The starting design was a nanobody against the valyl-tRNA synthetase modifier of Muldoonvirus. It sat on a mostly helical face of the target, held by CDR2, CDR3 and a little framework, with nonpolar contacts flanked by charged ones.

Target: MVKIVLGTILGLSLAMPATAKIYDPVMEENLKIARMFCVENSDCVNLLALELDDAYRKGKRLQGSDRPWNLNVNRQTKELTTLCDTAPNKQVCNVYRMKLLERFIEGLDGL

Starting nanobody: QVQLQESGGGLVQAGGSLRLSCAASERTLSSYLMGWFRQAPGREREFLAQITRDGSRTYYAESVKDRTTISRDNAKNTVYLEMNNLNADDTGIYFCAAFRFRGFGGIQWADYWGQGTQVTVSS

Co-folded model of the target and the binder:
Amino acid sequence: MVKIVLGTILGLSLAMPATAKIYDPVMEENLKIARMFCVENSDCVNLLALELDDAYRKGKRLQGSDRPWNLNVNRQTKELTTLCDTAPNKQVCNVYRMKLLERFIEGLDGL
Amino acid sequence: QVQLQESGGGLVQAGGSLRLSCAASERTLSSYLMGWFRQAPGREREFLAQITRDGSRTYYAESVKDRTTISRDNAKNTVYLEMNNLNADDTGIYFCAAFRFRGFGGIQWADYWGQGTQVTVSS
């Protein structure tokens, strides 16, 4: 049983990685997005961040592919169609699905 | 579709190391997030580790993260688990799993599961 809440826990940056640690802005953005959907559950946050990273990197690998941009986006959209079929809160899950698609597109666009 | 086969299980002494492999029947393993789970007798299946499609990111269960490594070789269509400093609590059946999408809410489901390989840690 996991509550998914667009909560106020975003922004707890854990400044501990700022001292001489390698900064990974892609993963930091993934974690920020994941925290929107995970209520004080570090496993939820970290596993969703991996899924978001995977989407981003899938898009990035398709940069410059022989397939047109719109076909890449359409194919990814189709792959995500069933993501929320069994979700306890389909409305919140659909917001996450849109974030996942956006993350893929950001990778595809090189952002 | 994807058939997963674990190998490398068996009897291991306490303090020893576990090195498991999971091979897929198809060349599309790179299309999946991959994970390792285990199940001790009478207990629920327990998450151990997960790795992204290109292998660039990993996540580990807190209880095993200090002694566990997940890796993959997409050219060989194989995912690996290494775990060191084993103890009796590590005894169980170890499964690899493939996820098209994991989803959220902590739901432990996969699109495909391997058959599992028994690991027994003797004291």

All structures and outcomes here were computed, with the predicted interface used to judge each design, and none was measured. Numbering runs sequentially along each chain, not by an antibody scheme. Each candidate was made from and compared with the parent, the best design up to then.

The first candidate changed arginine 57 to glutamine in CDR2. The arginine formed salt bridges with target Asp24 and Asp53 and touched target Met27, though it lay near the target's own Arg57. Predicted binding was reduced. The complex could not be placed reliably, perhaps because a neutral amide cannot balance those acids.

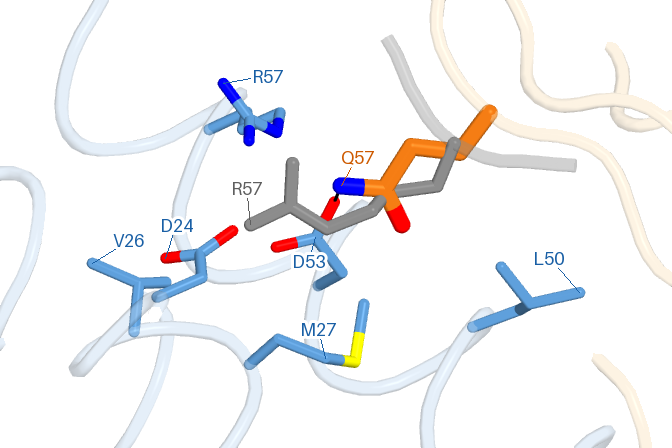
Arginine 57 to glutamine near target Asp24, Met27 and Asp53, with the old side chain gray, the new one orange and target residues blue. These views use one predicted model apiece and draw its polar contacts as dashes; the discussion ignores those that don't recur across predictions.

In CDR3, phenylalanine 101 to tyrosine altered a ring lying against target Glu51, Leu80 and Leu83. This candidate came out ahead in the prediction and became the parent. Tyr101 kept those neighbors and reached target Leu100, suggesting that the longer ring filled the site better. Binder Ile107 also met target Leu47, while binder Tyr59 lost touch with target Leu50.

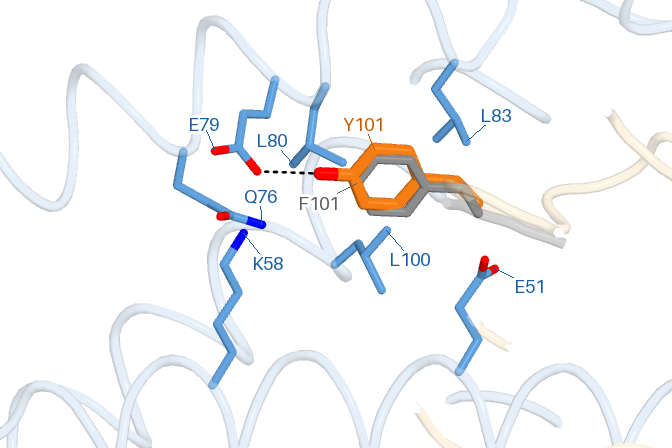
Phenylalanine 101 to tyrosine among target Glu51, Leu80, Leu83 and Leu100.

Threonine 52 to valine concerned a CDR2 residue resting on target Leu50 and Asp54. The result was expected to be a much weaker binder, and its position on the target was uncertain. Valine is nearly the same shape, so the hydroxyl may have mattered, although the contacts did not show how.

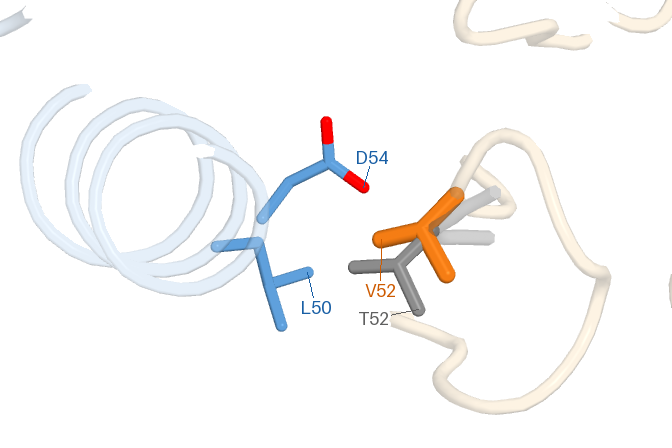
Threonine 52 to valine beside target Leu50 and Asp54.

Next came glycine 103 to proline, where the CDR3 backbone hydrogen-bonded to target Glu51. Predicted binding was greatly improved, and the proline was kept. It gave up that bond but nestled against target Leu83 and Ala87, and binder Tyr59 regained target Leu50. Added nonpolar surface and a stiffer loop probably outweighed the loss. In CDR2, Asp54 now pressed against target Arg61, a positive charge that binder Arg53 also approached.

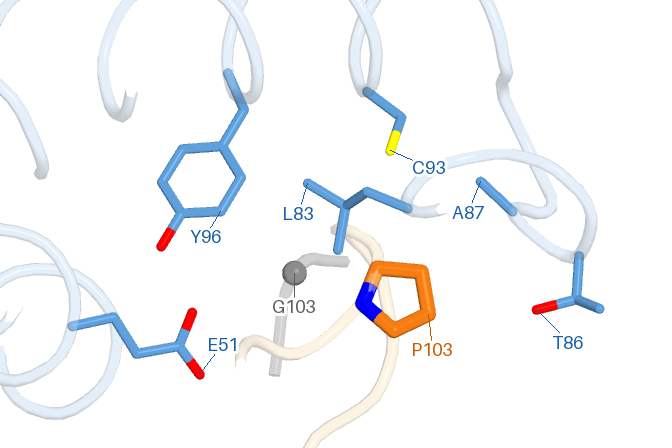
Glycine 103 to proline near target Glu51, Leu83 and Ala87.

Serine 56 to glutamate replaced a CDR2 hydrogen bond partner of target Arg57. Predicted binding was essentially unchanged, so the parent stayed. The glutamate leaned on that arginine without forming a salt bridge, apparently trading one modest contact for another.

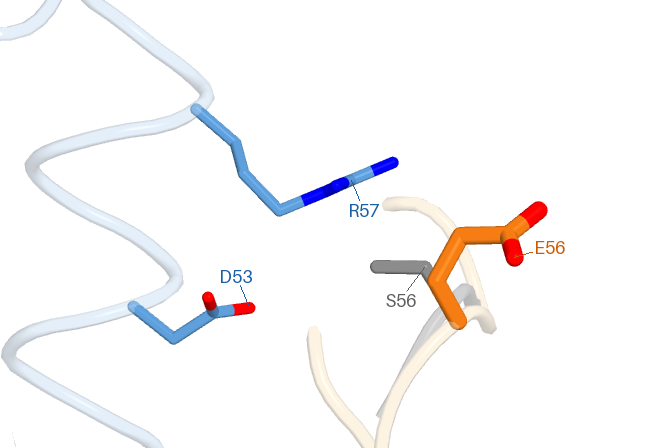
Serine 56 to glutamate by target Asp53 and Arg57.

Tyrosine 59 to arginine swapped a CDR2 ring that hydrogen-bonded to target Asp43 and covered target Asn46, Leu47 and Leu50. This candidate badly underperformed in silico and yielded no dependable complex. Arginine might pair with the acid, but it was probably poor cover for the leucines.

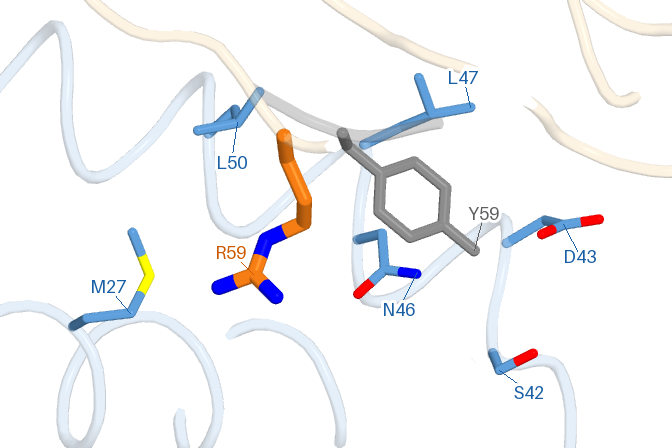
Tyrosine 59 to arginine near target Asp43, Asn46, Leu47 and Leu50.

Arginine 53 to histidine changed a CDR2 residue that held target Asp54 by a salt bridge and a backbone hydrogen bond, close to the positive target Lys58 and Arg61. The mutation was expected to reduce affinity sharply. With no trustworthy placement to inspect, one can only guess that the bulky, mostly neutral ring fitted poorly against the aspartate.

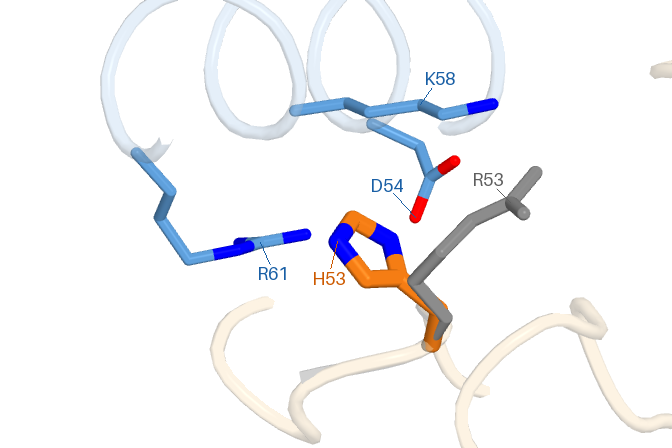
Arginine 53 to histidine, overlaid on the parent's pose, with target Asp54, Lys58 and Arg61.

In CDR3, phenylalanine 99 to tyrosine added a hydroxyl to a ring touching target Glu51. The prediction came out about level, and the mutation was not kept. Tyr99 made the same contact and its hydroxyl found no target partner, while binder Phe104 slipped away from target Tyr96.

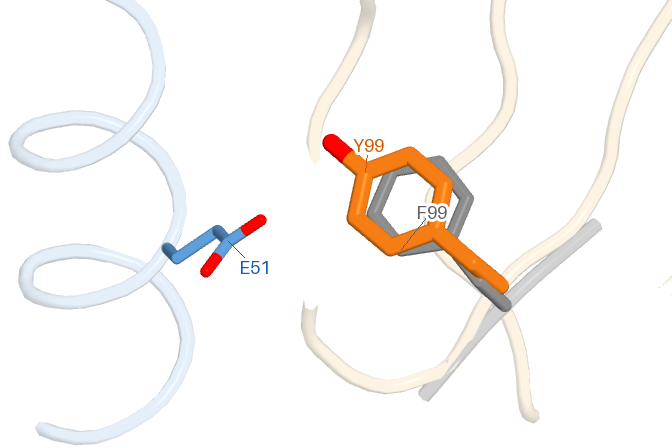
Phenylalanine 99 to tyrosine next to target Glu51.

Leucine 33 to valine shortened a CDR1 side chain that lay against target Glu51 and Asp54. The candidate came out far behind in the prediction, without a well-defined binding position. Valine may have been too short to reach the helix, leaving a gap.

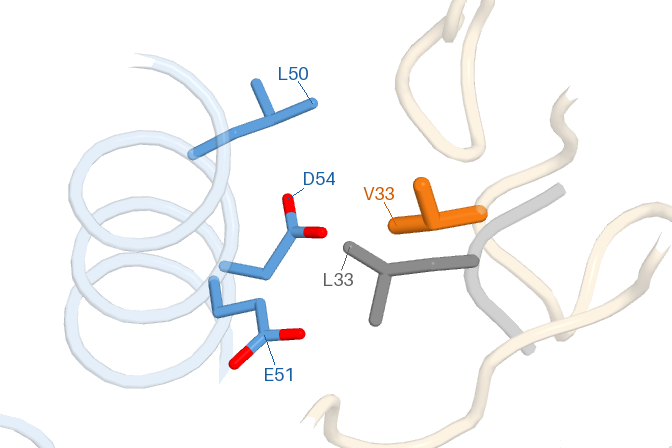
Leucine 33 to valine facing target Leu50, Glu51 and Asp54.

Aspartate 54 to glutamine removed a CDR2 acid that formed salt bridges with target Arg57 and Arg61. Predicted binding was strongly reduced, and the arrangement of the complex was left in doubt. Losing the charge while lengthening the side chain, with binder Arg53 still next door, may have suited this basic patch poorly.

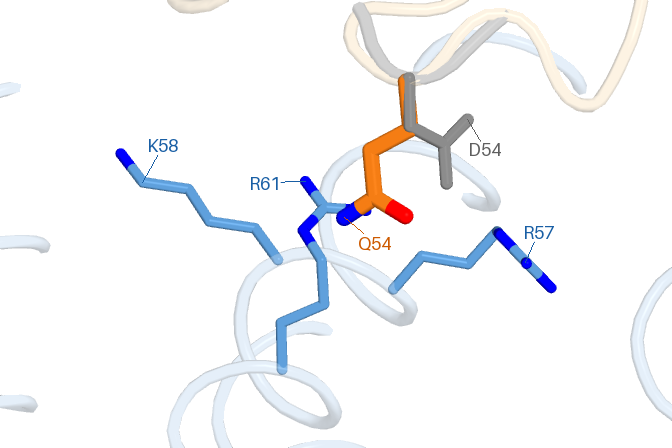
Aspartate 54 to glutamine, overlaid on the parent's pose, with target Arg57, Lys58 and Arg61.

Arginine 57 to leucine returned to the binder residue bridging target Asp24 and Asp53, which by now touched target Leu50 as well as Met27. This was expected to be a far weaker binder. Leucine still met target Leu50 and Asp53, but the salt bridges and the methionine contact were gone, and binder Pro103 left target Ala87. Together with the glutamine result, this suggested a need for both reach and positive charge.

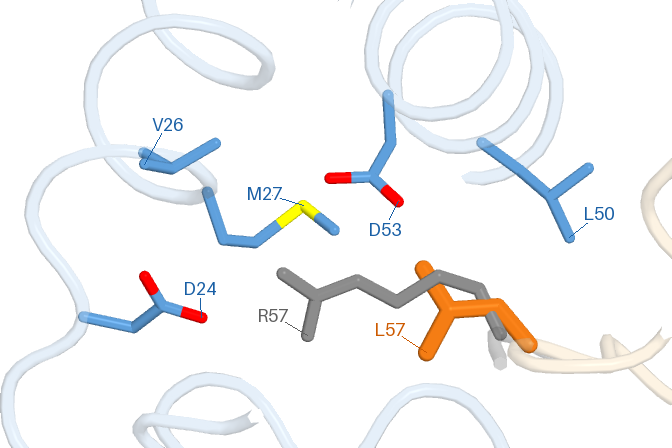
Arginine 57 to leucine near target Asp24, Met27, Leu50 and Asp53.

One candidate combined tyrosine 101 to lysine with proline 103 to lysine. In the parent, the tyrosine hydrogen-bonded to target Asp54 and lay among target Glu51, Ala55, Leu80 and Leu100, while the proline rested on target Leu83 and Ala87. The pair underperformed heavily in silico and gave no credible complex. Flexible, charged chains probably suited these largely nonpolar sites poorly, though neither mutation could be blamed alone.

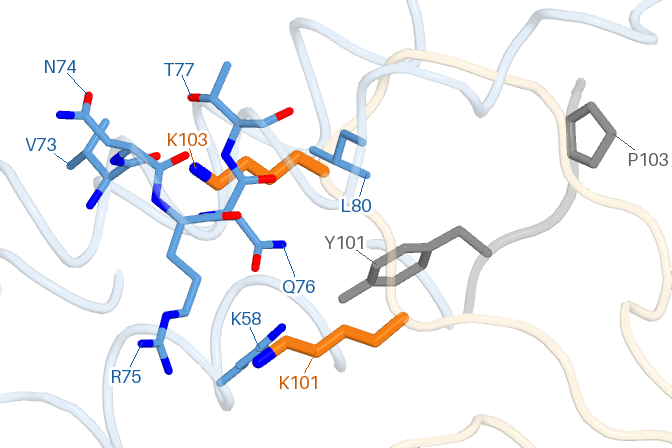
Tyrosine 101 to lysine and proline 103 to lysine, overlaid on the parent's pose, with target Lys58, Gln76 and Leu80.

Arginine 102 to tyrosine changed a CDR3 residue gripping target Glu51 through both a salt bridge and a backbone hydrogen bond. A large drop in affinity was predicted. The nanobody's placement became unreliable, plausibly because the glutamate lost its countercharge.

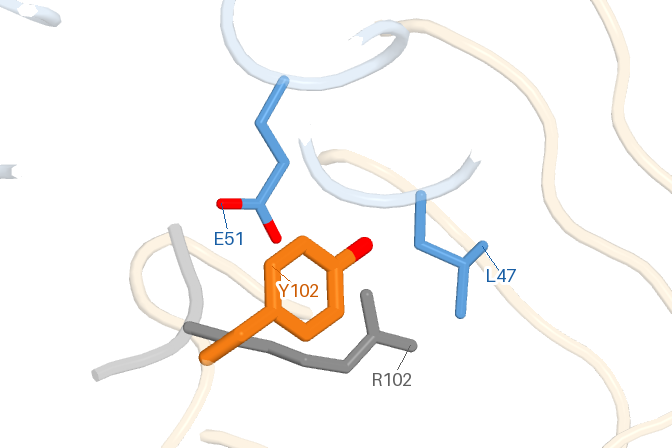
Arginine 102 to tyrosine, overlaid on the parent's pose, with target Leu47 and Glu51.

Serine 56 to threonine was then paired with arginine 102 to threonine, altering the partners of target Arg57 and Glu51 respectively. The candidate fell well behind in the prediction. The nanobody shifted, and its Thr56 made no lasting target contact. Thr102 kept the backbone bond and touched target Leu48 but could form no salt bridge. Binder Arg53 lost its backbone bond to target Asp54, and binder Asp54 moved near that same acid. The missing arginine would fit the tyrosine result, but the two mutations were not separated.

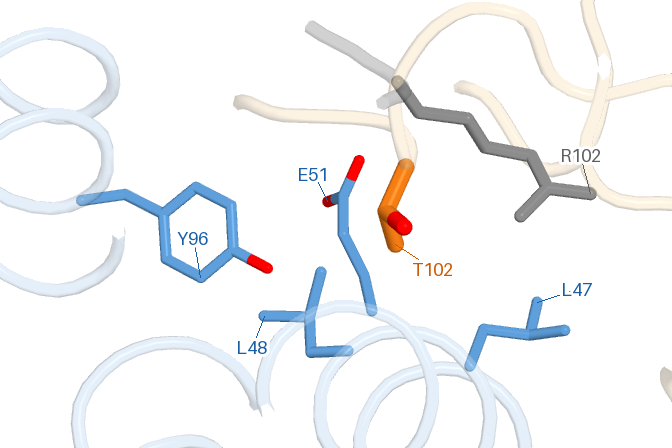
Arginine 102 to threonine near target Leu47, Leu48 and Glu51.

Arginine 53 to serine came together with aspartate 54 to asparagine. The arginine had paired with target Asp54 near target Lys58 and Arg61, and the aspartate with target Arg57 and Arg61. This candidate outperformed the parent in silico and replaced it. Ser53 held target Asp54 through backbone and side-chain hydrogen bonds, while Asn54 only grazed target Asp54 and Arg57. Binder Ser31 gained a backbone hydrogen bond to target Lys58, although binder Thr52 left target Asp54 and binder Phe104 left target Tyr96.

The salt bridges at these two positions were therefore dispensable, despite the histidine and glutamine results. Small polar residues may have fitted better, and removing both charges may have eased repulsion without leaving either one unbalanced. Neither mutation was tested alone.

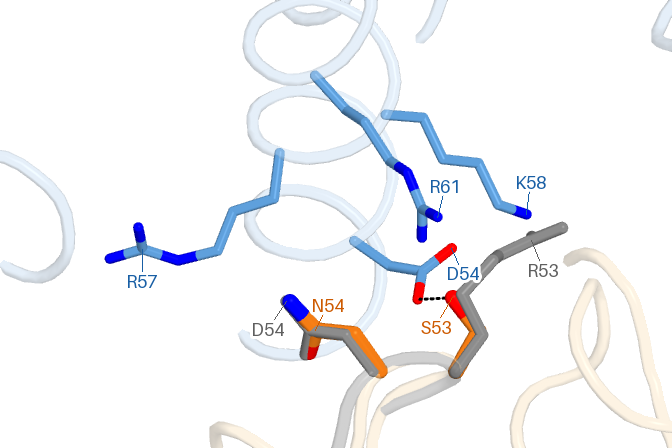
Arginine 53 to serine and aspartate 54 to asparagine near target Asp54, Arg57, Lys58 and Arg61.

Tyrosine 101 to phenylalanine removed a hydroxyl that now hydrogen-bonded to target Asp54 and the backbone of target Ala55, on a ring also touching target Glu51, Leu80 and Leu100. Predicted binding was greatly reduced. Phe101 retained only the two leucines, and binder Pro103 lost target Leu83. The hydroxyl seemed to anchor the ring, in keeping with the earlier preference for tyrosine.

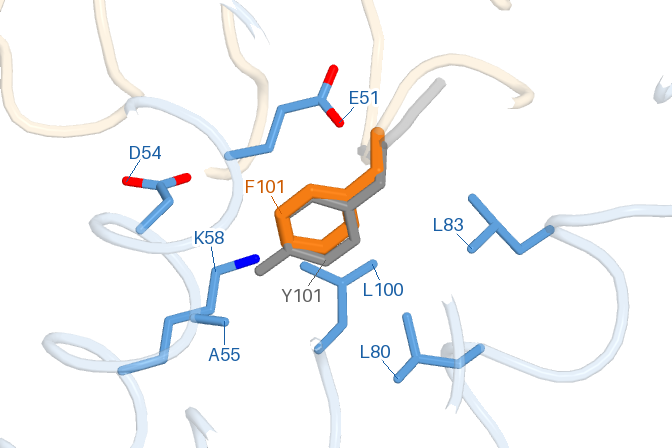
Tyrosine 101 to phenylalanine among target Asp54, Ala55, Leu80 and Leu100.

The best design overall carried arginine 53 to serine, aspartate 54 to asparagine, phenylalanine 101 to tyrosine and glycine 103 to proline. It had a confidently modelled interface and was expected to be a much stronger binder than the start.

Final nanobody: QVQLQESGGGLVQAGGSLRLSCAASERTLSSYLMGWFRQAPGREREFLAQITSNGSRTYYAESVKDRTTISRDNAKNTVYLEMNNLNADDTGIYFCAAFRYRPFGGIQWADYWGQGTQVTVSS

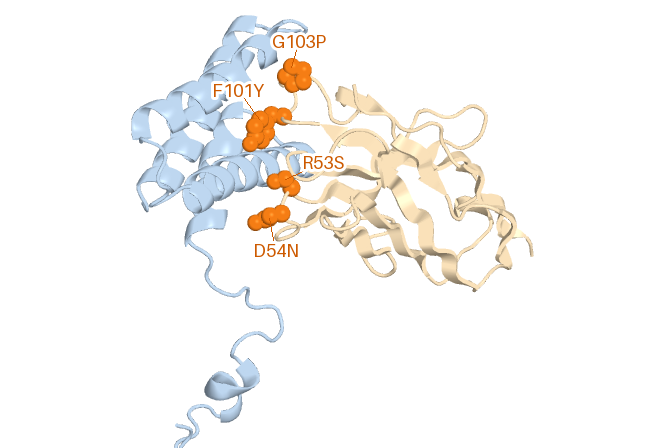
The final complex, with the target pale blue, the binder pale orange and the side chains that differ from the start as orange spheres.

Against this target, the predictions favored a binder that covered the leucines and partnered the acids around them. In CDR3, that meant Tyr101 joining nonpolar contact with hydrogen bonds, Arg102 at target Glu51, and compact Pro103 at target Leu83 and Ala87. In CDR2, it meant a long cation, Arg57, at target Asp24 and Asp53, aromatic Tyr59 over target Leu47 and Leu50, and the small neutral pair Ser53 and Asn54 near the basic patch. Binder Leu33 and Thr52 were best left alone, whereas Glu56 and Tyr99 were tolerated without gain. Binder Phe47, Phe104 and Ile107 added nonpolar contacts but were never varied. The predictions disfavored removing the charge at binder position 57 or 102, putting charged chains on the nonpolar patches, losing the hydroxyl at 52 or 101, shortening 33, and placing histidine at 53 or glutamine at 54 alone.